# A nanobody against a Cytophagales sorting domain

A glutamate on a target loop, met by a pair of nanobody arginines, is the most distinctive residue of this site. The target is a secretion system C-terminal sorting domain-containing protein from a Cytophagales bacterium, and the sequence may cover just one domain. Every structure and outcome here is computed, and nothing has been measured.

Target sequence: MFRGQEQPLDNDFDRELTLYPNPARDQITLKSNSPLTSVQIIDPTGREIKAWTVEDTEVSLNIAALKPGTYWVRSQDVKGEPSVRTLIVE

Starting nanobody: QVQLVEYGGGSVQAGGYLRLSCVASGSISNFLLMGWYRQAPGKERELVASILRRGGTAYADSVKGRFTISRDNAKNTVYLQMNSLKPEDTAVYYCAARPLDSIYTEYWGQGTQVTVSS

Here is the predicted structure of the unmutated complex.
């Protein structure tokens, strides 16, 4: 089971995660209010395709090896809080 | 092999302070994330504080302003300064660490008891 979160912004301090571009070809950027510690790419069958250890609020990741399709991007932050976003690769 | 050993637990009166330390030893010397968790009887283990290799921190709301996490990367040691202790802080405190090169591996200490009496 994974967890996606979406919260209304009442200030800019909540855990907000943005993934762009989407759709993507070769590269994605994740931007977060909280330092990220990991990112995983998960395919439609639930299999992990790729993973990174990261340490930044903004990370850019090479996805050129991914075949076109729909994926889930699962990330965690310094609190251990997971977030999931859908990624479309062209 | 990695072994985490906690030090500094014990009993203290409410309003008191304690300083915990956790030393990592073994074949791994670089950790991305180190932290402290606690578990009181009948409750789930919860994050108390965590700290990244480059210094970013997170705290549980219940300890913000009272506890301070810090680390010494050269000594593979993480610290928890606990001030203004309350009986609700009574728990076994566990050190945890995640290495730089894996998102799947997390090492845990055996825990140290902290008891705060009124």
């Amino acid at each position: 089971m994974f967890r996606g979160q979406e919260q209304p912004l009442d200030n800019d301090f909540d855990r907000e995660l943005t993934l762009y571009p989407n759709p993507a070809r070769d590269q994605i950027t994740l931007k977060s209010n909280s330092p990220l510690t990991s990112v995983q790419i998960i395919d439609p069958t639930g299999r992990e395709i790729k993973a990174w250890t990261v340490e930044d609020t903004e990370v850019s990741l090479n996805i050129a090896a991914l075949k076109p399709g729909t994926y889930w991007v699962r990330s965690q932050d310094v609190k251990g809080e997971p977030s999931v976003r859908t990624l479309i690769v062209e | 092999q990695v072994q985490l050993v906690e030090y500094g637990g014990g009993s203290v009166q409410a309003g008191g302070y304690l300083r915990l330390s956790c030393v990592a030893s073994g074949s791994i010397s670089n950790f991305l994330l180190m932290g402290w968790y606690r578990q009181a009887p009948g409750k789930e283990r919860e994050l108390v504080a965590s700290i990244l290799r480059r210094g970013g921190t997170a705290y549980a709301d219940s300890v913000k302003g009272r506890f301070t996490i810090s680390r010494d990367n050269a000594k593979n040691t993480v610290y928890l300064q606990m001030n203004s202790l309350k009986p609700e802080d009574t728990a076994v405190y566990y050190c945890a660490a995640r290495p730089l090169d894996s998102i799947y591996t997390e090492y845990w200490g055996q825990g140290t008891q902290v008891t705060v009496s009124s």

Numbering runs sequentially along each chain and follows no antibody scheme. The glutamate is target E55, and the arginines are R53 and R54 of the nanobody's CDR2. CDR2 also reaches target loop residues P35, V78 and K79, with framework L47 resting on K79. L32 in CDR1 lies against target T37 and E55. CDR3 meets target strand residues T37, S38, Q40 and T53, along with loop residue E48.

Each candidate is compared with the parent, the best design so far. All mutations are in the nanobody.

## R54S

R54S, in CDR2, is predicted to be severely damaging. The parent's arginine forms a salt bridge with target E55, packs against it and shares backbone hydrogen bonds with it. The serine candidate has no dependable binding pose. Serine keeps the backbone groups, so the likely loss is the charge and reach of the side chain.

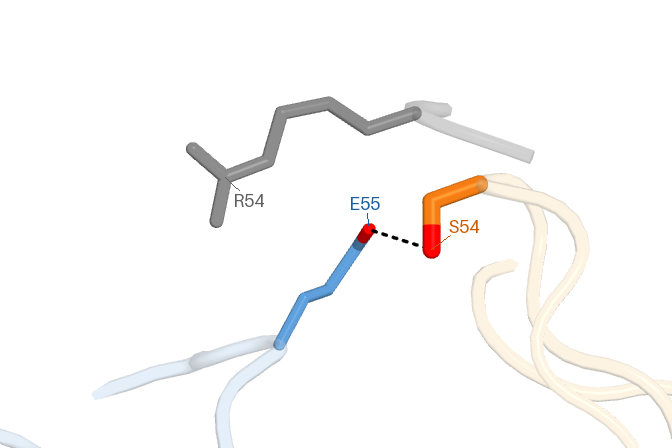
R54S beside target E55, with the old side chain in gray, the new one in orange and target residues in blue. Throughout, dashed lines are the polar contacts of just the one model drawn; a bond that most other predictions lack is treated as absent in the text.

## R53K

R53K, at the neighboring CDR2 position, gives a far poorer predicted binder. R53 forms a salt bridge with target E55 and hydrogen-bonds to it through its backbone. Lysine keeps the positive charge, yet the complex cannot be modelled reliably. Arginine's flat guanidinium group may meet the carboxylate in a way that a single amine cannot.

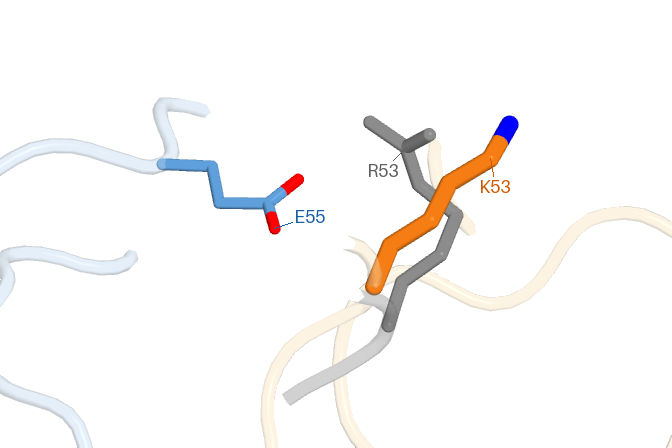
R53K shown with target E55.

## S50L/L100N

Combining S50L in CDR2 with L100N in CDR3 is expected to hurt greatly. In the parent, S50 hydrogen-bonds to the backbone of target V78, and the backbone of L100 bonds to target T53. The candidate's placement is uncertain. Leucine at 50 has no polar group for that bond, while asparagine at 100 gives up nonpolar surface, and either could be responsible.

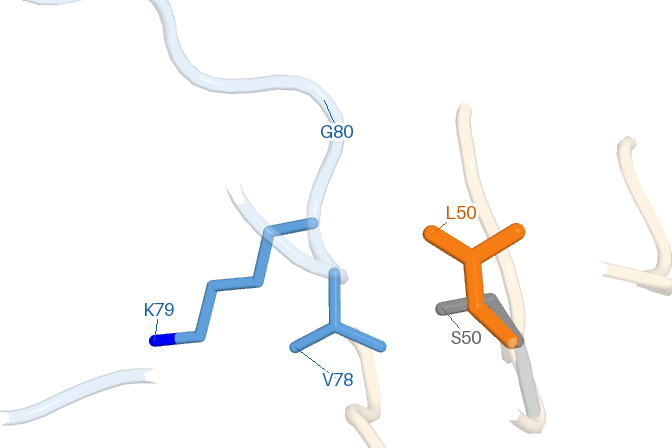
S50L near target V78, K79 and G80, with the candidate laid onto the parent's pose.

## Y104V

The CDR3 mutation Y104V is predicted to be strongly deleterious. Y104 packs against target E48 and hydrogen-bonds to it, whereas the valine candidate finds no convincing pose. Valine is short and has no side-chain donor, so it probably can neither cover the glutamate nor bond to it.

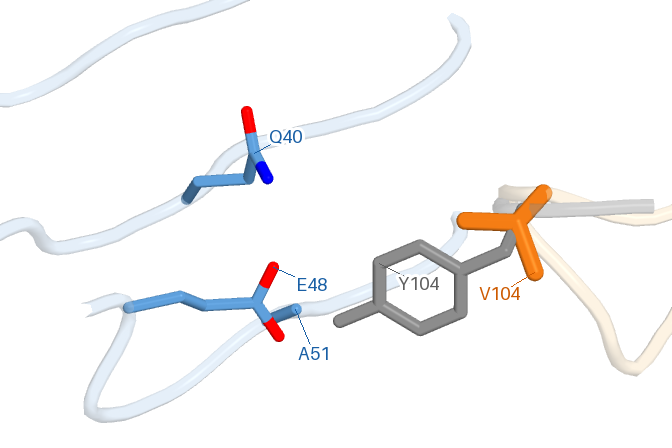
Y104V among target Q40, E48 and A51.

## L100W

With L100W in CDR3, the candidate is a poorer predicted binder. The parent's contact here runs from the L100 backbone to target T53, and with tryptophan the binding mode becomes unclear. Tryptophan has the same backbone groups, so that contact does not explain the result. The bulky ring may disturb the shape of the loop.

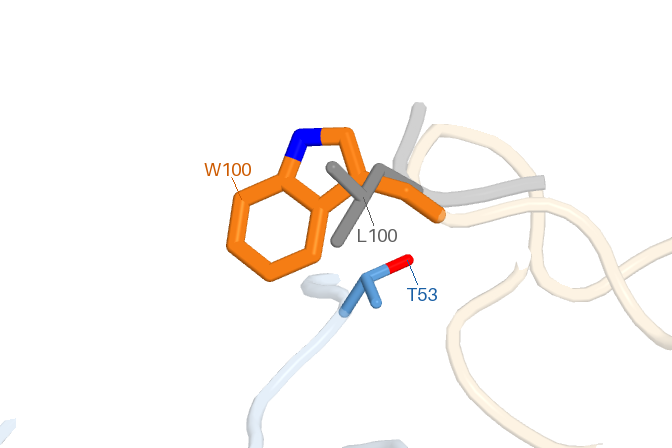
L100W next to target T53.

## F31L/Y104W

F31L in CDR1 together with Y104W in CDR3 is predicted to be damaging. Position 31 has no consistent target contact as either residue. W104 keeps the tyrosine's packing and hydrogen bonding with target E48 and adds packing on Q40, so an aromatic donor can evidently fit here in the model. The contacts do not account for the decline, and it cannot be assigned to one mutation.

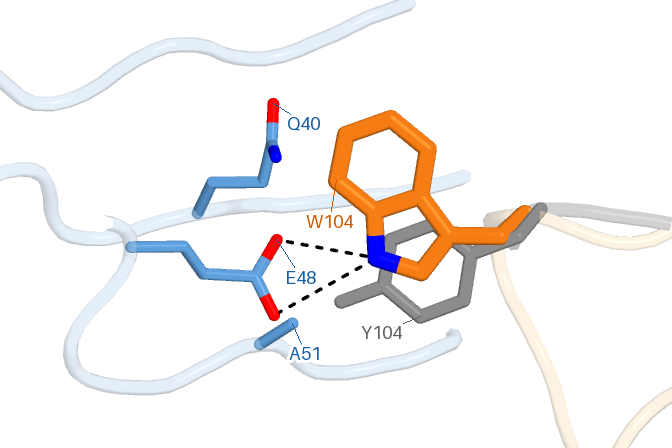
Y104W with target Q40, E48 and A51.

## R53Q

R53Q in CDR2 is expected to hurt badly, and it yields no trustworthy pose. Glutamine can donate hydrogen bonds but cannot reproduce the parent's salt bridge to target E55. Taken with R53K, this suggests that the position needs both the charge and the geometry of arginine.

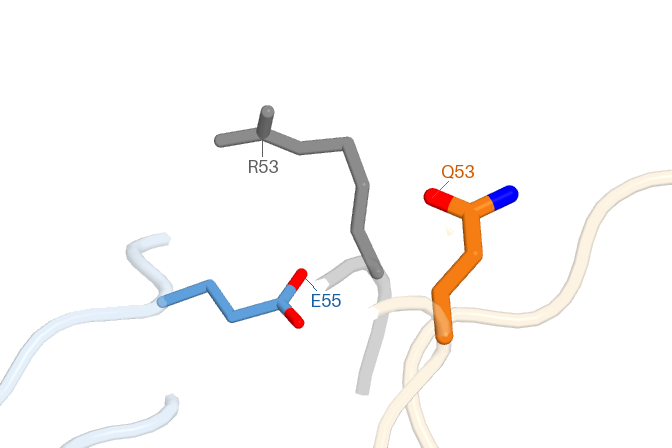
R53Q alongside target E55.

## I103L

The CDR3 substitution I103L is predicted to be deleterious. Isoleucine packs against target S38 and Q40. Leucine keeps S38 but trades Q40 for A51, W52 and T53. Elsewhere, L100 loses its backbone hydrogen bond to target T53, and Y104 stops packing on E48. Moving the side-chain branch by one carbon appears to shift the loop, so that wider contact at 103 comes at its neighbors' expense.

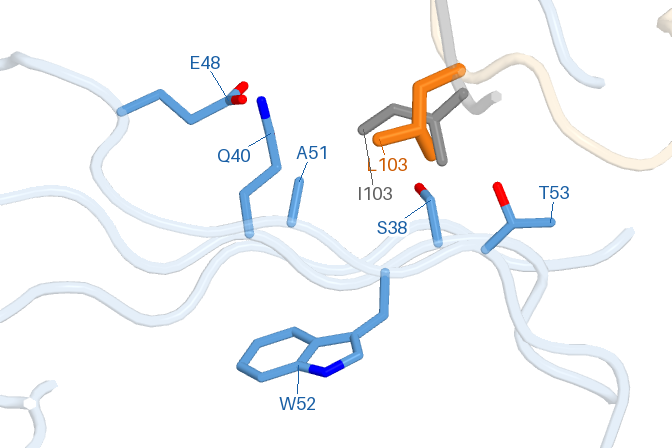
I103L amid target S38, Q40, E48, A51, W52 and T53.

## S102I

S102I, also in CDR3, makes a much poorer predicted binder. The serine only grazes target T53, yet with isoleucine the nanobody has no settled position on the target. So faint a contact explains little. A small polar residue may be needed for the loop's conformation, or there may be no room for a branched one.

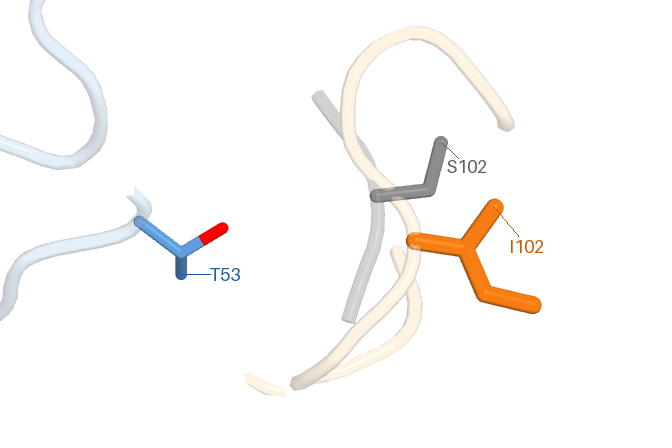
S102I close to target T53.

## L52F/Y104S

Pairing L52F in CDR2 with Y104S in CDR3 is predicted to be highly damaging. The parent's L52 nestles against target P35, E55 and V78, while Y104 packs and hydrogen-bonds with E48. No reliable pose emerges for the pair. Phenylalanine could crowd the first site and serine could fall short of the second, but this candidate cannot separate the effects.

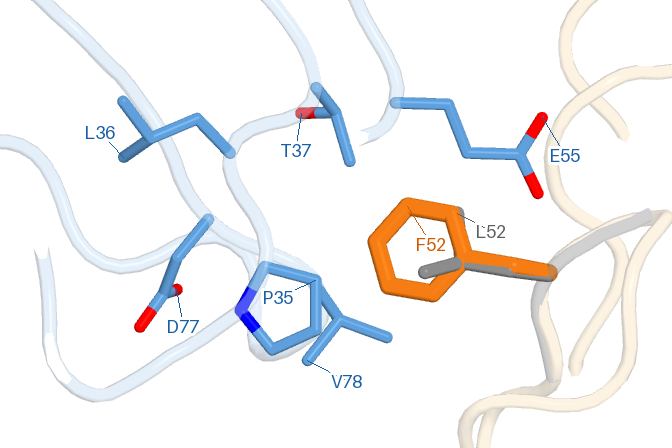
L52F near target P35, T37, E55 and V78, with the candidate superposed on the parent's pose.

## Y104S

On its own, Y104S is predicted to be severely deleterious and leaves the pose unresolved. It is therefore enough to cause a large decline without L52F. Serine has a hydroxyl, as tyrosine does, but presumably holds it too close to the backbone to reach target E48, and it has no ring to pack there.

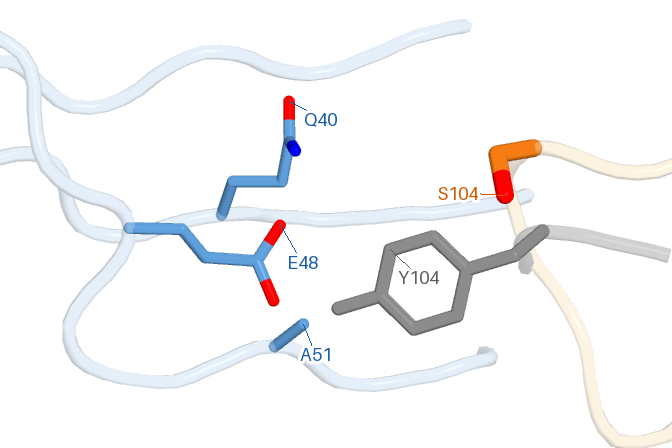
Y104S facing target Q40, E48 and A51.

## L100Y/Y104L

The CDR3 pair L100Y/Y104L is expected to hurt substantially. Neither the parent's backbone bond from 100 to target T53 nor the contacts from 104 to E48 can be traced, because the modelled complex is too uncertain. Tyrosine adds an aromatic ring where tryptophan was unfavorable, and leucine removes the donor at 104. Both may contribute.

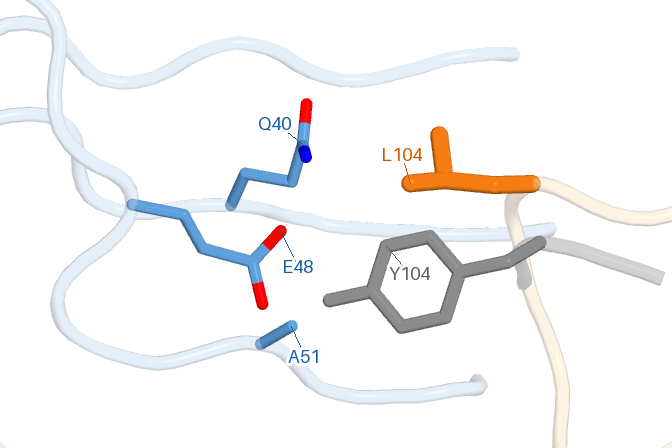
Y104L with target Q40, E48 and A51.

## R53L/Y104L

R53L in CDR2 with Y104L in CDR3 produces a far poorer predicted binder, without a credible pose. In the parent, R53 forms a salt bridge with target E55 and Y104 hydrogen-bonds to E48. Leucine offers neither carboxylate a polar partner. That fits the earlier results at both positions, though the share of each mutation is unknown.

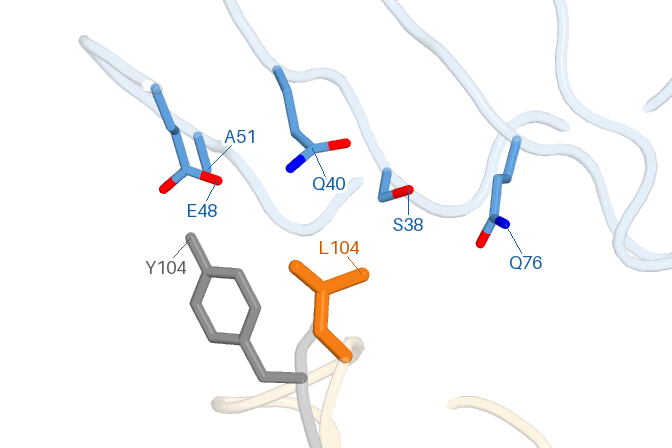
Y104L near target S38, Q40, E48, A51 and Q76, with the candidate placed on the parent's pose.

## A58Y

A58Y in CDR2 is predicted to be damaging. The alanine methyl sits against target V78 and K79, and the tyrosine candidate cannot be placed with confidence. When so small a side chain already touches the target, there is probably little space for a ring.

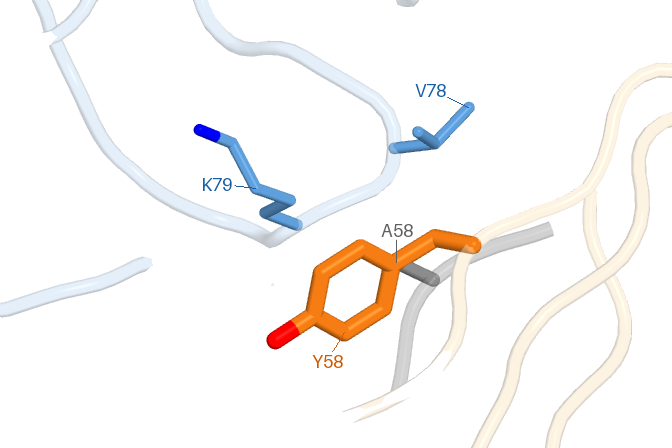
A58Y beside target V78 and K79.

## I103S

For I103S in CDR3, the prediction is strongly deleterious. Isoleucine packs on the target strand at S38 and Q40, while serine leaves the docking ill-defined. Although those target residues are polar, the position seems to need nonpolar bulk, and I103L suggests that the shape of that bulk matters too.

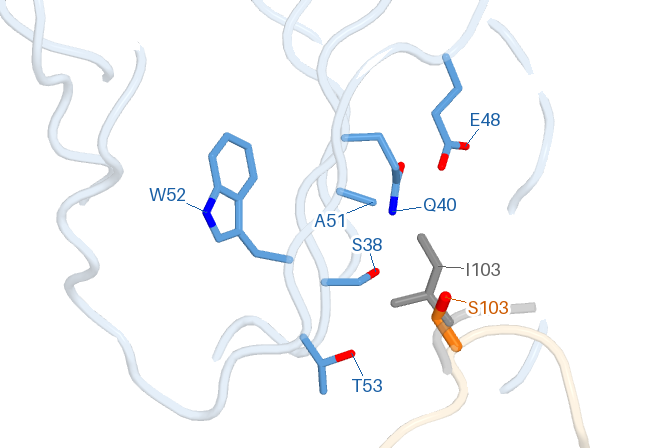
I103S among target S38, Q40, E48, A51, W52 and T53.

## L52Y

L52Y in CDR2 is expected to hurt considerably. Leucine fits among target P35, E55 and V78, and no dependable arrangement is found with tyrosine. A long, rigid ring with a polar tip may suit this compact space poorly. The result is consistent with the L52F/Y104S candidate, but here position 52 is changed alone.

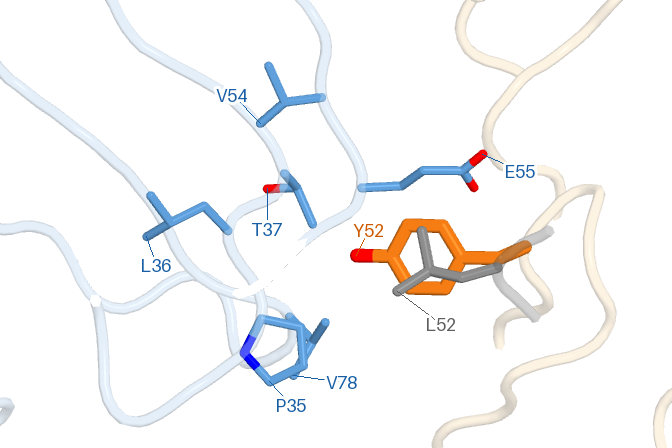
L52Y surrounded by target P35, L36, T37, V54, E55 and V78.

## L32N

The CDR1 mutation L32N gives a poorer predicted binder. L32 packs against target T37 and E55, and with asparagine the pose is in doubt. The two side chains are similar in size, which points to polarity as the cause. Leucine probably covers the threonine methyl and the glutamate's carbon chain better than an amide can.

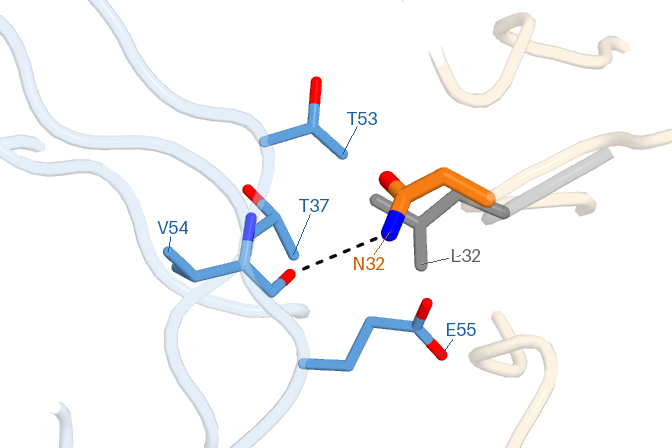
L32N near target T37, T53, V54 and E55.

## S50N

S50N in CDR2 is predicted to be beneficial. Serine hydrogen-bonds to the backbone of target V78, and asparagine keeps that bond while also packing against V78. The somewhat larger side chain appears to fill space without giving up polar bonding. Leucine, tried earlier alongside L100N, is similar in size but cannot make the bond. S50N is carried forward into the new parent.

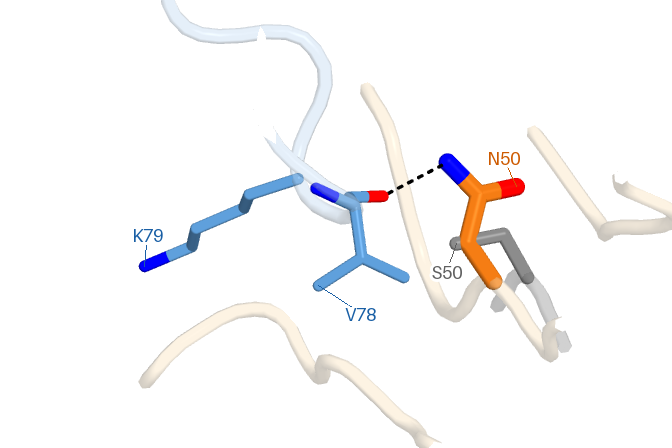
S50N with target V78 and K79.

## L33R/G56A

Adding L33R in CDR1 and G56A in CDR2 to the S50N parent is predicted to be advantageous. L33 only brushes target V78, and R33 makes similarly light contact with T37, D77, V78 and G80. G56 hardly reaches V78, whereas A56 packs on target P35. Meanwhile, the nanobody's L52 shifts its packing from P35 to T37.

The new methyl may take over P35 as L52 settles elsewhere. The arginine may benefit from the nearby negative charge of D77, although no salt bridge appears. Neither mutation is tested alone, so the gain belongs to the pair, and both are kept.

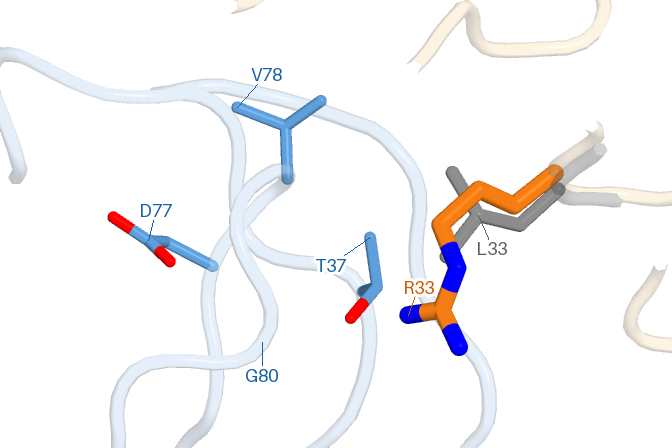
L33R near target T37, D77, V78 and G80.

## The resulting design

The best design is L33R/S50N/G56A, a far better predicted binder than the starting nanobody. Its modelled interface carries only moderate confidence.

Final nanobody: QVQLVEYGGGSVQAGGYLRLSCVASGSISNFLRMGWYRQAPGKERELVANILRRGATAYADSVKGRFTISRDNAKNTVYLQMNSLKPEDTAVYYCAARPLDSIYTEYWGQGTQVTVSS

Most of the starting contacts persist, with some adjustments. R53 keeps its salt bridge to target E55, while R54 now meets E55 through packing and its own backbone hydrogen bond, without a salt bridge. Y104 retains its hydrogen bond to E48 but no longer packs there. R98 in CDR3 hydrogen-bonds to the side chain and backbone of target T37, as it does at the start, and now packs against it as well.

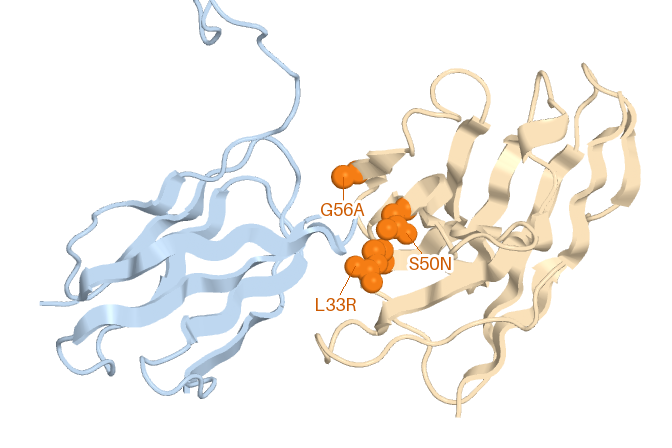
The whole final complex, with the target in pale blue, the nanobody in pale orange and the side chains that differ from the start as orange spheres.

## What this target wants from a binder

The predictions favor a long, polar side chain at each of the site's glutamates. At target E55 that means arginine at nanobody positions 53 and 54, with even lysine a poor substitute at 53. At target E48 it means tyrosine at 104, an aromatic residue able to donate a hydrogen bond. Tryptophan keeps that bond, but appears only in a poorer predicted binder that also carries F31L.

Around these polar contacts, the models favor closely fitted aliphatic residues: leucine at 32 and 52 against target T37 and E55, isoleucine at 103 against S38 and Q40, and alanine at 58 against V78 and K79. In CDR3 they prefer leucine at 100 and serine at 102, near target T53. L47 and R98 also contribute contacts but are never varied.

The predicted gains lie near target V78 and P35. They come from asparagine at 50, which both bonds and packs, and from arginine at 33 combined with alanine at 56. The predictions argue against aromatic rings at 52, 58 or 100, a bulky branched residue at 102, polar replacements at 32 or 103, and short or purely aliphatic replacements for the arginines and tyrosine that face the glutamates.